Engineer: A lone tryptophan sits among the aromatic residues at this site on our target, a CSD domain-containing protein.

The target sequence is MGERQQGTVKWFNDEKGYGFITPADGGADLFVHFKAIETSGFKALKEGQTVSFVPEQGQKGPQAAQVRPESDA

The starting nanobody is DVQLVESGGGLVNPGGSLRLSCAASGRTVWTIADGWFRQAPGKEREFVVAIDIIDDTYDAVSLEGRFTISRDNAKNTVYLQINSLRPEDTAVYYCASIVQPGSPYVDREEYYDYWGQGTLVTVSS

Co-folded model of the target and the binder:
């Protein structure tokens, strides 16, 4: 279980429902599946979008969980 | 970096079957897609099949479903099952991987970042 971190969406494919997040601390990119996105309605992200997430180890590698689009609070 | 090594090529009779293996090593980042291409003598390399990060598969329509890709993540190995072999399937078969994020077309060789050395399949009469 990791602590919540911030990152930037590297890209996200709306048709396939997955993409990658680059962590703000410079670590390796993390896979994000649309089911991990915590938004009401449409679950998609945009390149360059700021998000927060909880890093976790998935079956296929490191991934982002509990992904939330972030704006200034 | 990623290294890909194909094996399993050889001489086969028409109508036979063959399974090629692509052993991967050095994967330090996510693989967006793995694919198989082939190049017959005197022809351009062409797309055969691919499997993406969410396990969707893509195949060249002209090959009529005779080619099946599968992946064993625990062994870091991608397979190509070739059925109902014909003389026109004679080619060097290459495995390849896409690791750069973006919106790749998995049937286009220019999006593949790493390539194996190839394994020769010869279909005789």
């Amino acid at each position: 279980m990791g602590e919540r971190q911030q990152g930037t969406v590297k890209w996200f494919n709306d048709e396939k429902g997955y993409g990658f997040i680059t962590p703000a601390d410079g670590g390796a990119d993390l896979f994000v599946h649309f089911k991990a996105i915590e938004t009401s309605g449409f679950k998609a992200l945009k390149e360059g979008q700021t998000v927060s997430f909880v890093p976790e180890q998935g079956q296929k590698g490191p991934q982002a969980a509990q992904v939330r689009p972030e704006s200034d609070a | 970096d990623v290294q890909l090594v194909e094996s399993g090529g050889g001489l086969v009779n028409p109508g036979g079957s063959l399974r090629l293996s692509c052993a991967a090593s050095g994967r330090t980042v996510w693989t967006i897609a793995d694919g198989w291409f082939r190049q017959a003598p005197g022809k351009e390399r062409e797309f055969v099949v691919a499997i993406d990060i969410i396990d969707d598969t893509y195949d060249a329509v002209s090959l009529e479903g005779r080619f099946t890709i599968s992946r064993d993540n625990a062994k870091n190995t991608v397979y190509l099952q070739i059925n109902s072999l014909r003389p026109e399937d004679t080619a060097v078969y290459y495995c390849a991987s896409i690791v750069q994020p973006g919106s790749p077309y998995v049937d286009r060789e220019e999006y593949y970042d790493y390539w194996g050395q190839g394994t020769l399949v010869t279909v005789s009469s």

How do they meet?

Analyst: The binder's CDR loops cover target W11, Y18, F20 and F31, with salt bridges to target K16 and K60. Numbering is sequential along each chain. All structures and binding effects here are computed, and only experiments could confirm them.

Engineer: What does G102R do in CDR3, where the glycine grazes target W11?

Analyst: It is predicted to boost binding and becomes the reference, the design later candidates build on. Arginine also only grazes W11, but binder D52 gains target Y18, binder P101 trades target K10 for F20, and some other contacts lapse. Replacing flexible glycine may settle the loop.

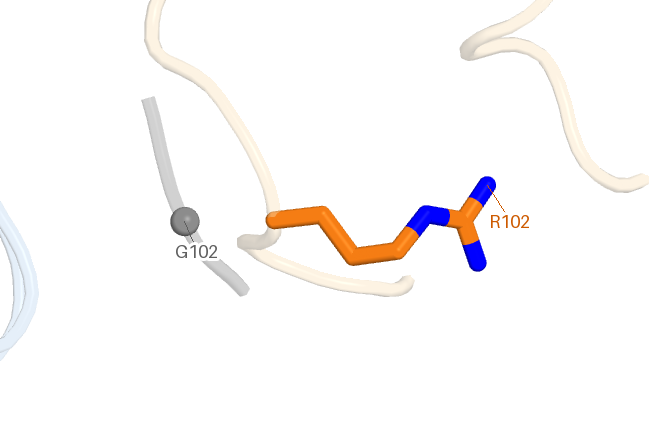
G102R, with the old binder overlaid on the new pose and no target residue close enough to draw; close-ups show old side chains gray, new ones orange and target residues blue. In every panel, a dashed line is a polar contact in that particular model; the text follows the consensus of the predictions, so the two can differ.

Engineer: And P101Q? This proline lies against target W11, F20 and D29, with a backbone hydrogen bond to W11.

Analyst: Predicted binding is reduced, and no reliable pose emerges. The rigid ring probably suits the aromatic surface better than a flexible amide.

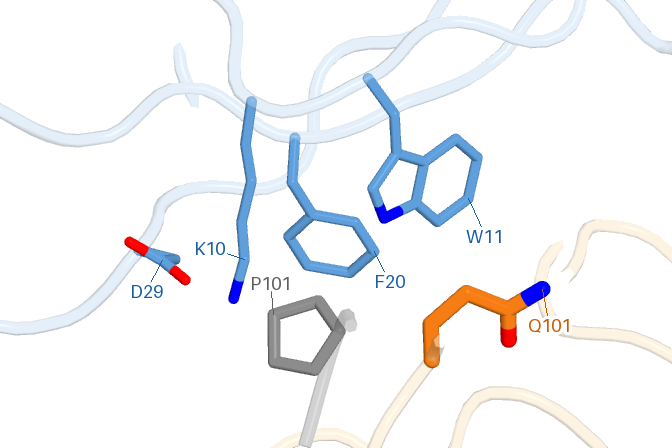
P101Q with target K10, W11, F20 and D29.

Engineer: What about Y111D, at a CDR3 position with no lasting target contact?

Analyst: Predicted binding is essentially unchanged. Aspartate makes no stable contact either, while binder D55 loses its salt bridge to target K60.

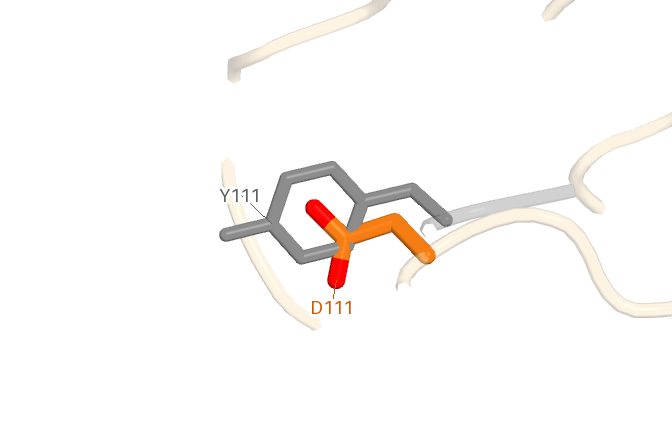
Y111D, with no target residue near enough to draw.

Engineer: R102T replaces the arginine skimming target W11. What happens?

Analyst: Predicted binding holds about level. Threonine brushes target K10 and W11, suggesting that arginine's charge is dispensable. The reference keeps R102.

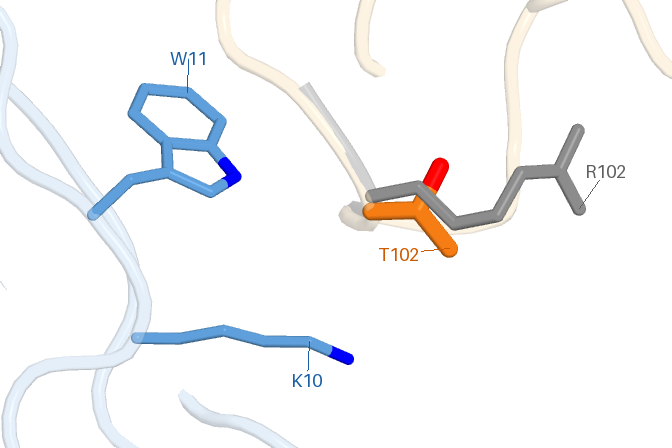
R102T beside target K10 and W11.

Engineer: How about D55L in CDR2, where aspartate pairs with target K60?

Analyst: There is little change in predicted binding. Leucine finds no steady partner, so that salt bridge seems to contribute little.

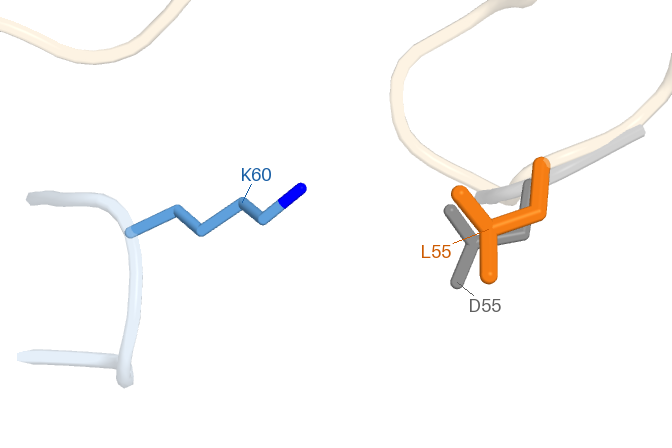
D55L with target K60.

Engineer: And P104I, at the CDR3 proline resting on target W11?

Analyst: The swap is predicted to diminish binding. Isoleucine loses that contact, and binder D52 shifts from target Y18 to K16. A side chain branched near the backbone may fit poorly here.

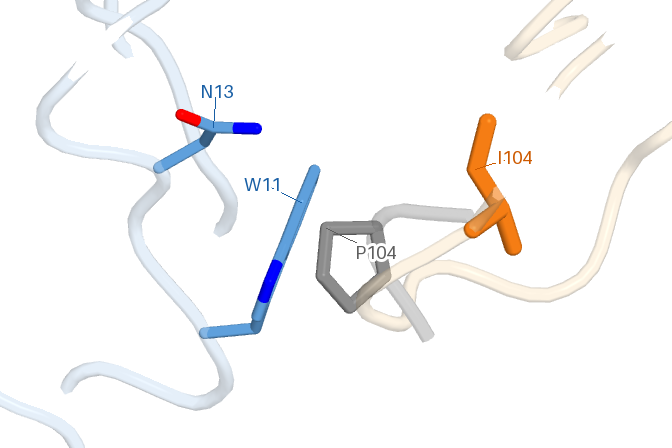
P104I with target W11 and N13.

Engineer: In CDR2, Y58 leans on target K16. What does Y58P do?

Analyst: Predicted binding stays much the same. Proline gives up the contact, but binder D52 gains a salt bridge to K16, perhaps compensating.

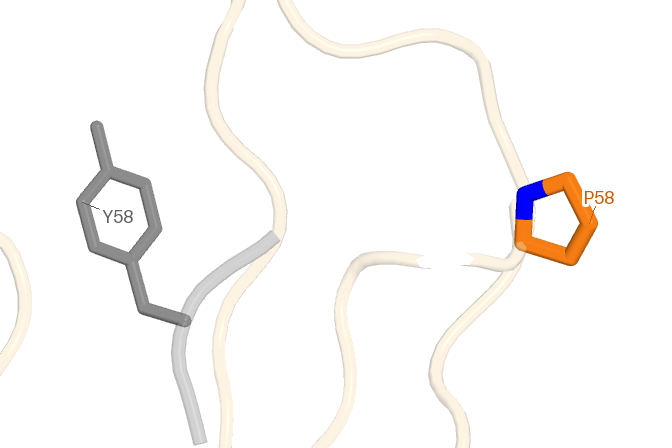
Y58P, with the old binder overlaid on the new pose and no target residue within drawing range.

Engineer: What of I54Y, where the CDR2 isoleucine sits against target Y18 and F31?

Analyst: Predicted binding is sharply reduced. The binder cannot be placed with confidence, so crowding by the larger ring is only a guess.

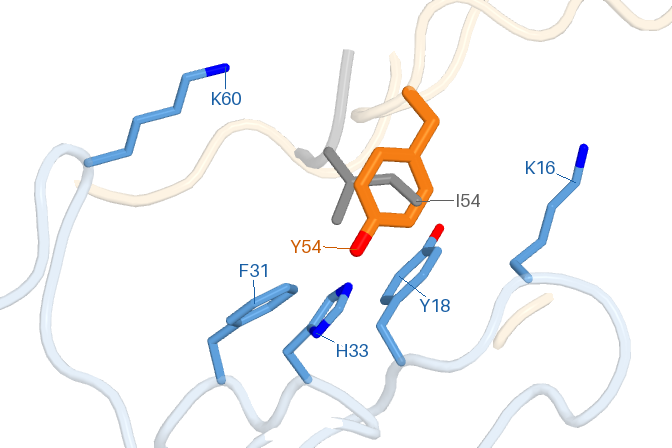
I54Y with target K16, Y18, F31, H33 and K60.

Engineer: How does W30R+P104M fare? In CDR1, W30 touches target F20, D29 and P62, while binder P104 meets target W11.

Analyst: Predicted binding is improved, making this the reference. R30 hydrogen-bonds to the backbone of target D29 and P62 and lies along K60. M104 contacts target W11 and N13. Arginine suits backbone carbonyls, and pliable methionine suits aromatic faces, but this candidate cannot separate their contributions.

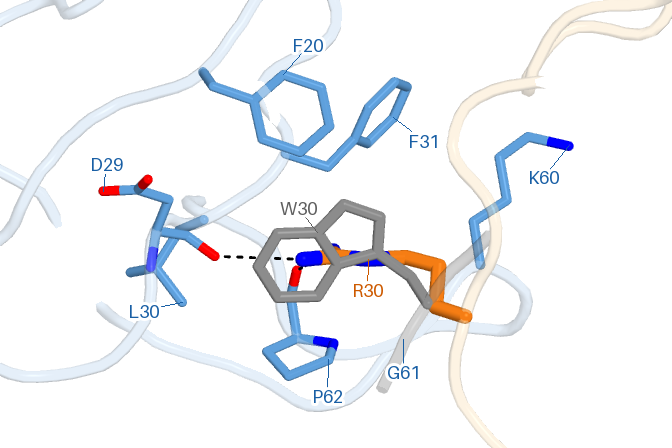
W30R with target F20, D29, K60, P62 and their neighbours.

Engineer: And I53V? This CDR2 isoleucine contacts target Y18, F31 and K60, and its backbone hydrogen-bonds to K60.

Analyst: It is predicted to diminish binding greatly. Valine keeps the aromatic contacts and hydrogen bond but loses the packing against K60, and binder R71 now sits near that like charge. Valine is probably too short.

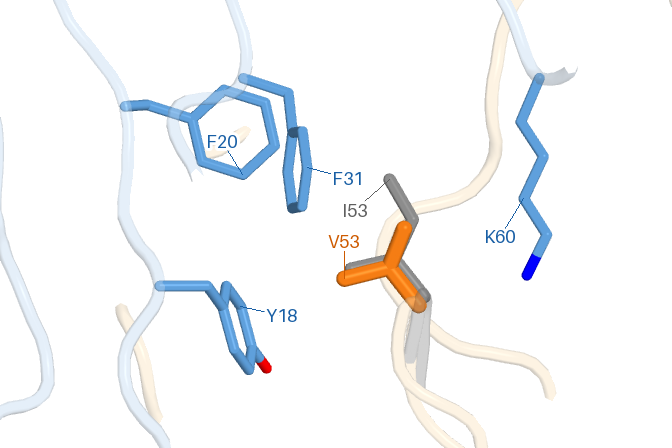
I53V with target Y18, F20, F31 and K60.

Engineer: What about Y58D, again replacing the tyrosine against target K16?

Analyst: This candidate is predicted to boost binding and takes over as the reference. Binder D58 and D52 both gain salt bridges to K16, joining binder D56. Short polar side chains appear to suit the lysine's charged tip.

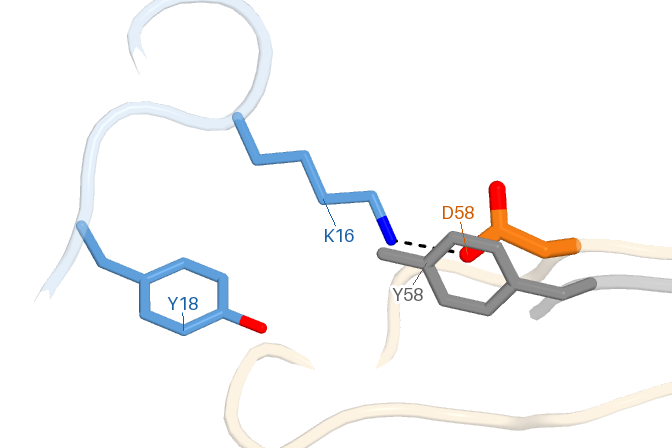
Y58D beside target K16 and Y18.

Engineer: And R30K+S103I? R30 bonds to the target backbone at D29 and P62, and S103 in CDR3 lightly touches target W11.

Analyst: Predicted binding is greatly reduced, with no dependable pose. Lysine may fail to reproduce arginine's hydrogen bonds, but either swap could be responsible.

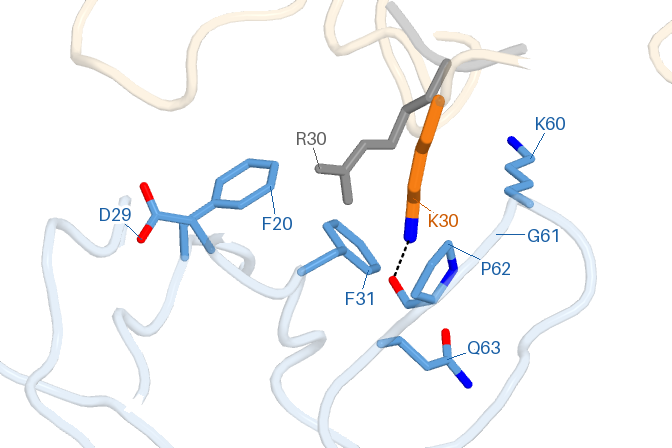
R30K with target D29, P62 and surrounding residues.

Engineer: What does S103R alone do to that serine at the edge of target W11?

Analyst: It is predicted to diminish binding severely. Arginine forms a salt bridge with target E47, but binder P101 and M104 stop packing against W11, and M104 also leaves target N13. The new pairing may draw the loop out of place.

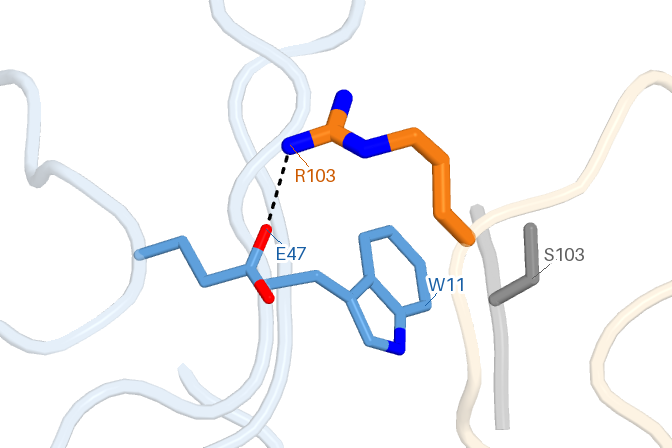
S103R with target W11 and E47.

Engineer: How about I53L, at the isoleucine against target Y18, F31 and K60?

Analyst: Predicted binding is reduced. Leucine keeps F31 and the backbone hydrogen bond, but exchanges packing against Y18 and K60 for target F20. Since the two residues are isomers, shape seems to matter as well as size.

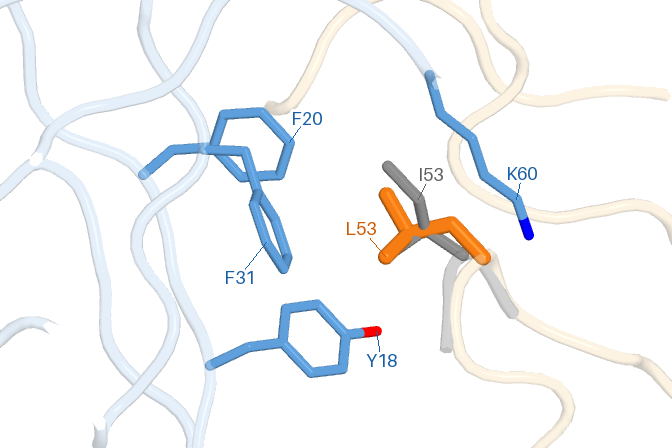
I53L with target Y18, F20, F31 and K60.

Engineer: What about R30W+R102T? R30 bonds to the backbone of target D29 and P62, and R102 skims target K10 and W11.

Analyst: The pair is predicted to diminish binding. Tryptophan rests on target F20, K60, G61 and P62 without those hydrogen bonds, while threonine keeps the glancing contacts. R102T alone is neutral in an earlier reference, so position 30 is the likelier cause.

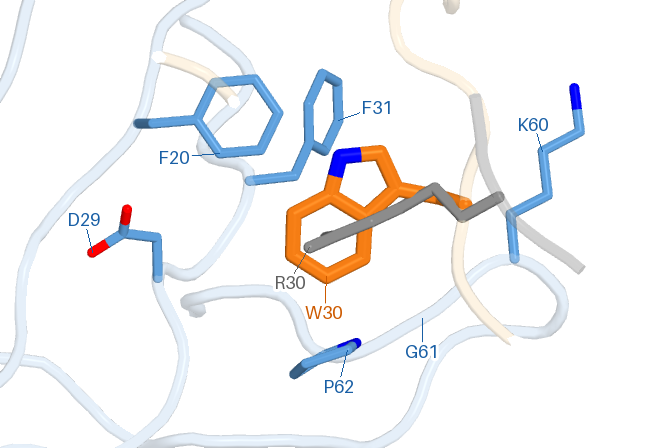
R30W with target F20, D29, F31, K60, G61 and P62.

Engineer: And D58N, where aspartate forms a salt bridge with target K16?

Analyst: Predicted binding is roughly unchanged. Asparagine hydrogen-bonds to K16, so a short polar partner may suffice without a charge. The reference keeps D58.

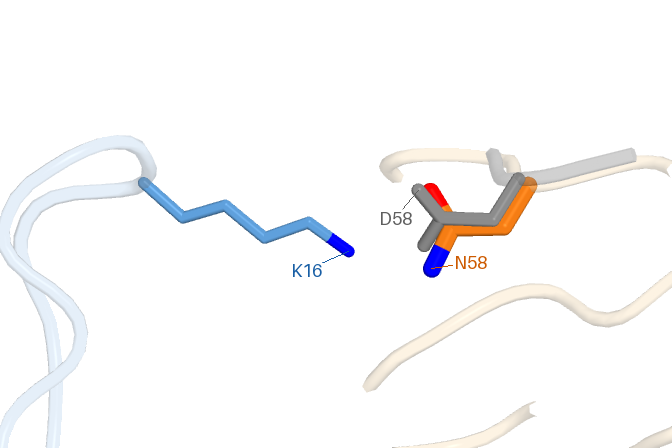
D58N beside target K16.

Engineer: What does I53V+I54Q do? Both isoleucines touch target Y18 and F31, with I53 also on target K60 and I54 on target K16.

Analyst: Predicted binding is much reduced, and the pose is uncertain. I53V alone is already very costly, so glutamine's share is unknown.

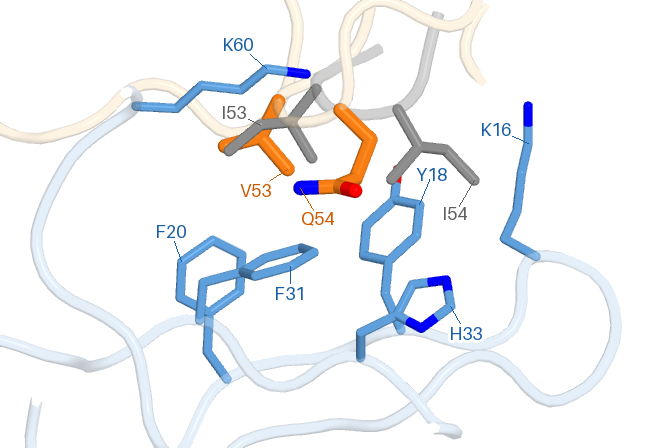
I53V+I54Q with target K16, Y18, F20, F31, H33 and K60.

Engineer: And I53A+I54Y, at the same pair over target Y18 and F31?

Analyst: It is predicted to diminish binding steeply, leaving no trustworthy pose. That fits the single swaps, where shortening 53 and placing tyrosine at 54 are each unfavorable.

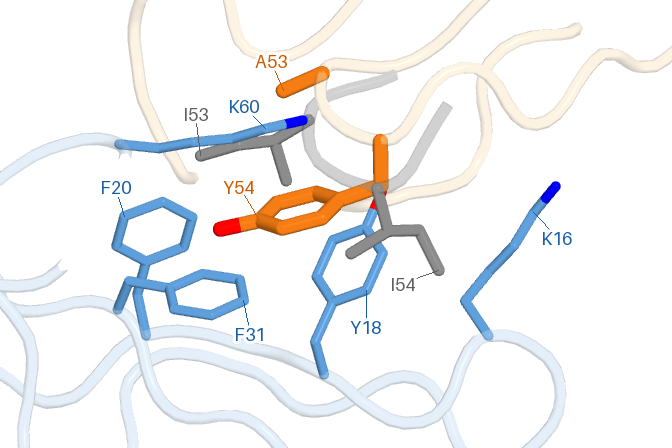
I53A+I54Y with target K16, Y18, F20, F31 and K60.

Engineer: How about R102N, at the arginine just reaching target K10 and W11?

Analyst: Predicted binding hardly moves, so the reference stands. Asparagine hydrogen-bonds to K10, while binder P101 loses its packing against W11. The effects may cancel.

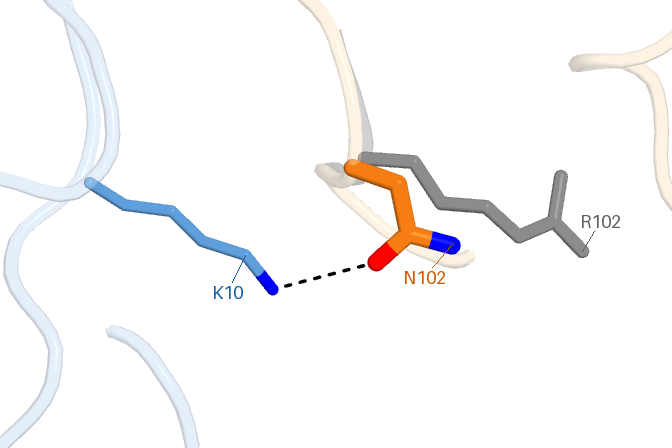
R102N beside target K10.

Engineer: Which design comes out best overall?

Analyst: The one carrying W30R+Y58D+G102R+P104M. Its predicted binding is greatly improved over the start, with moderate confidence in the modelled interface.

Its sequence is DVQLVESGGGLVNPGGSLRLSCAASGRTVRTIADGWFRQAPGKEREFVVAIDIIDDTDDAVSLEGRFTISRDNAKNTVYLQINSLRPEDTAVYYCASIVQPRSMYVDREEYYDYWGQGTLVTVSS

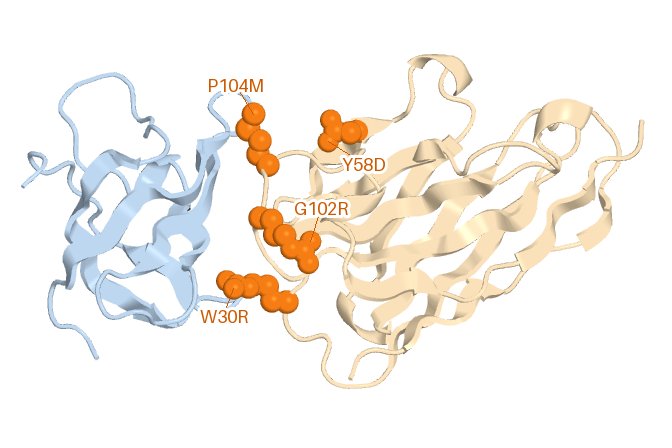
The whole final complex, with the target pale blue, the binder pale orange and side chains that differ from the start as orange spheres.

Engineer: So what does this target want from a binder?

Analyst: The predictions favor closely fitted nonpolar side chains on its aromatic face: isoleucines at binder 53 and 54 over target Y18 and F31, and proline at 101 against target W11 and F20. Methionine at 104 also fits against W11, though its own benefit is not isolated.

Around that core, they favor arginine at binder 30 to hydrogen-bond to the target backbone, and a short polar residue at 58 joining binder D52 and D56 around target K16. At binder 102, arginine outperforms glycine, and threonine or asparagine serves about equally. Binder 55 and 111 tolerate the swaps tried.

They argue against shortening or reshaping I53, and against tyrosine at 54, glutamine at 101 or isoleucine at 104. They also disfavor gaining an outlying salt bridge at the expense of packing against target W11.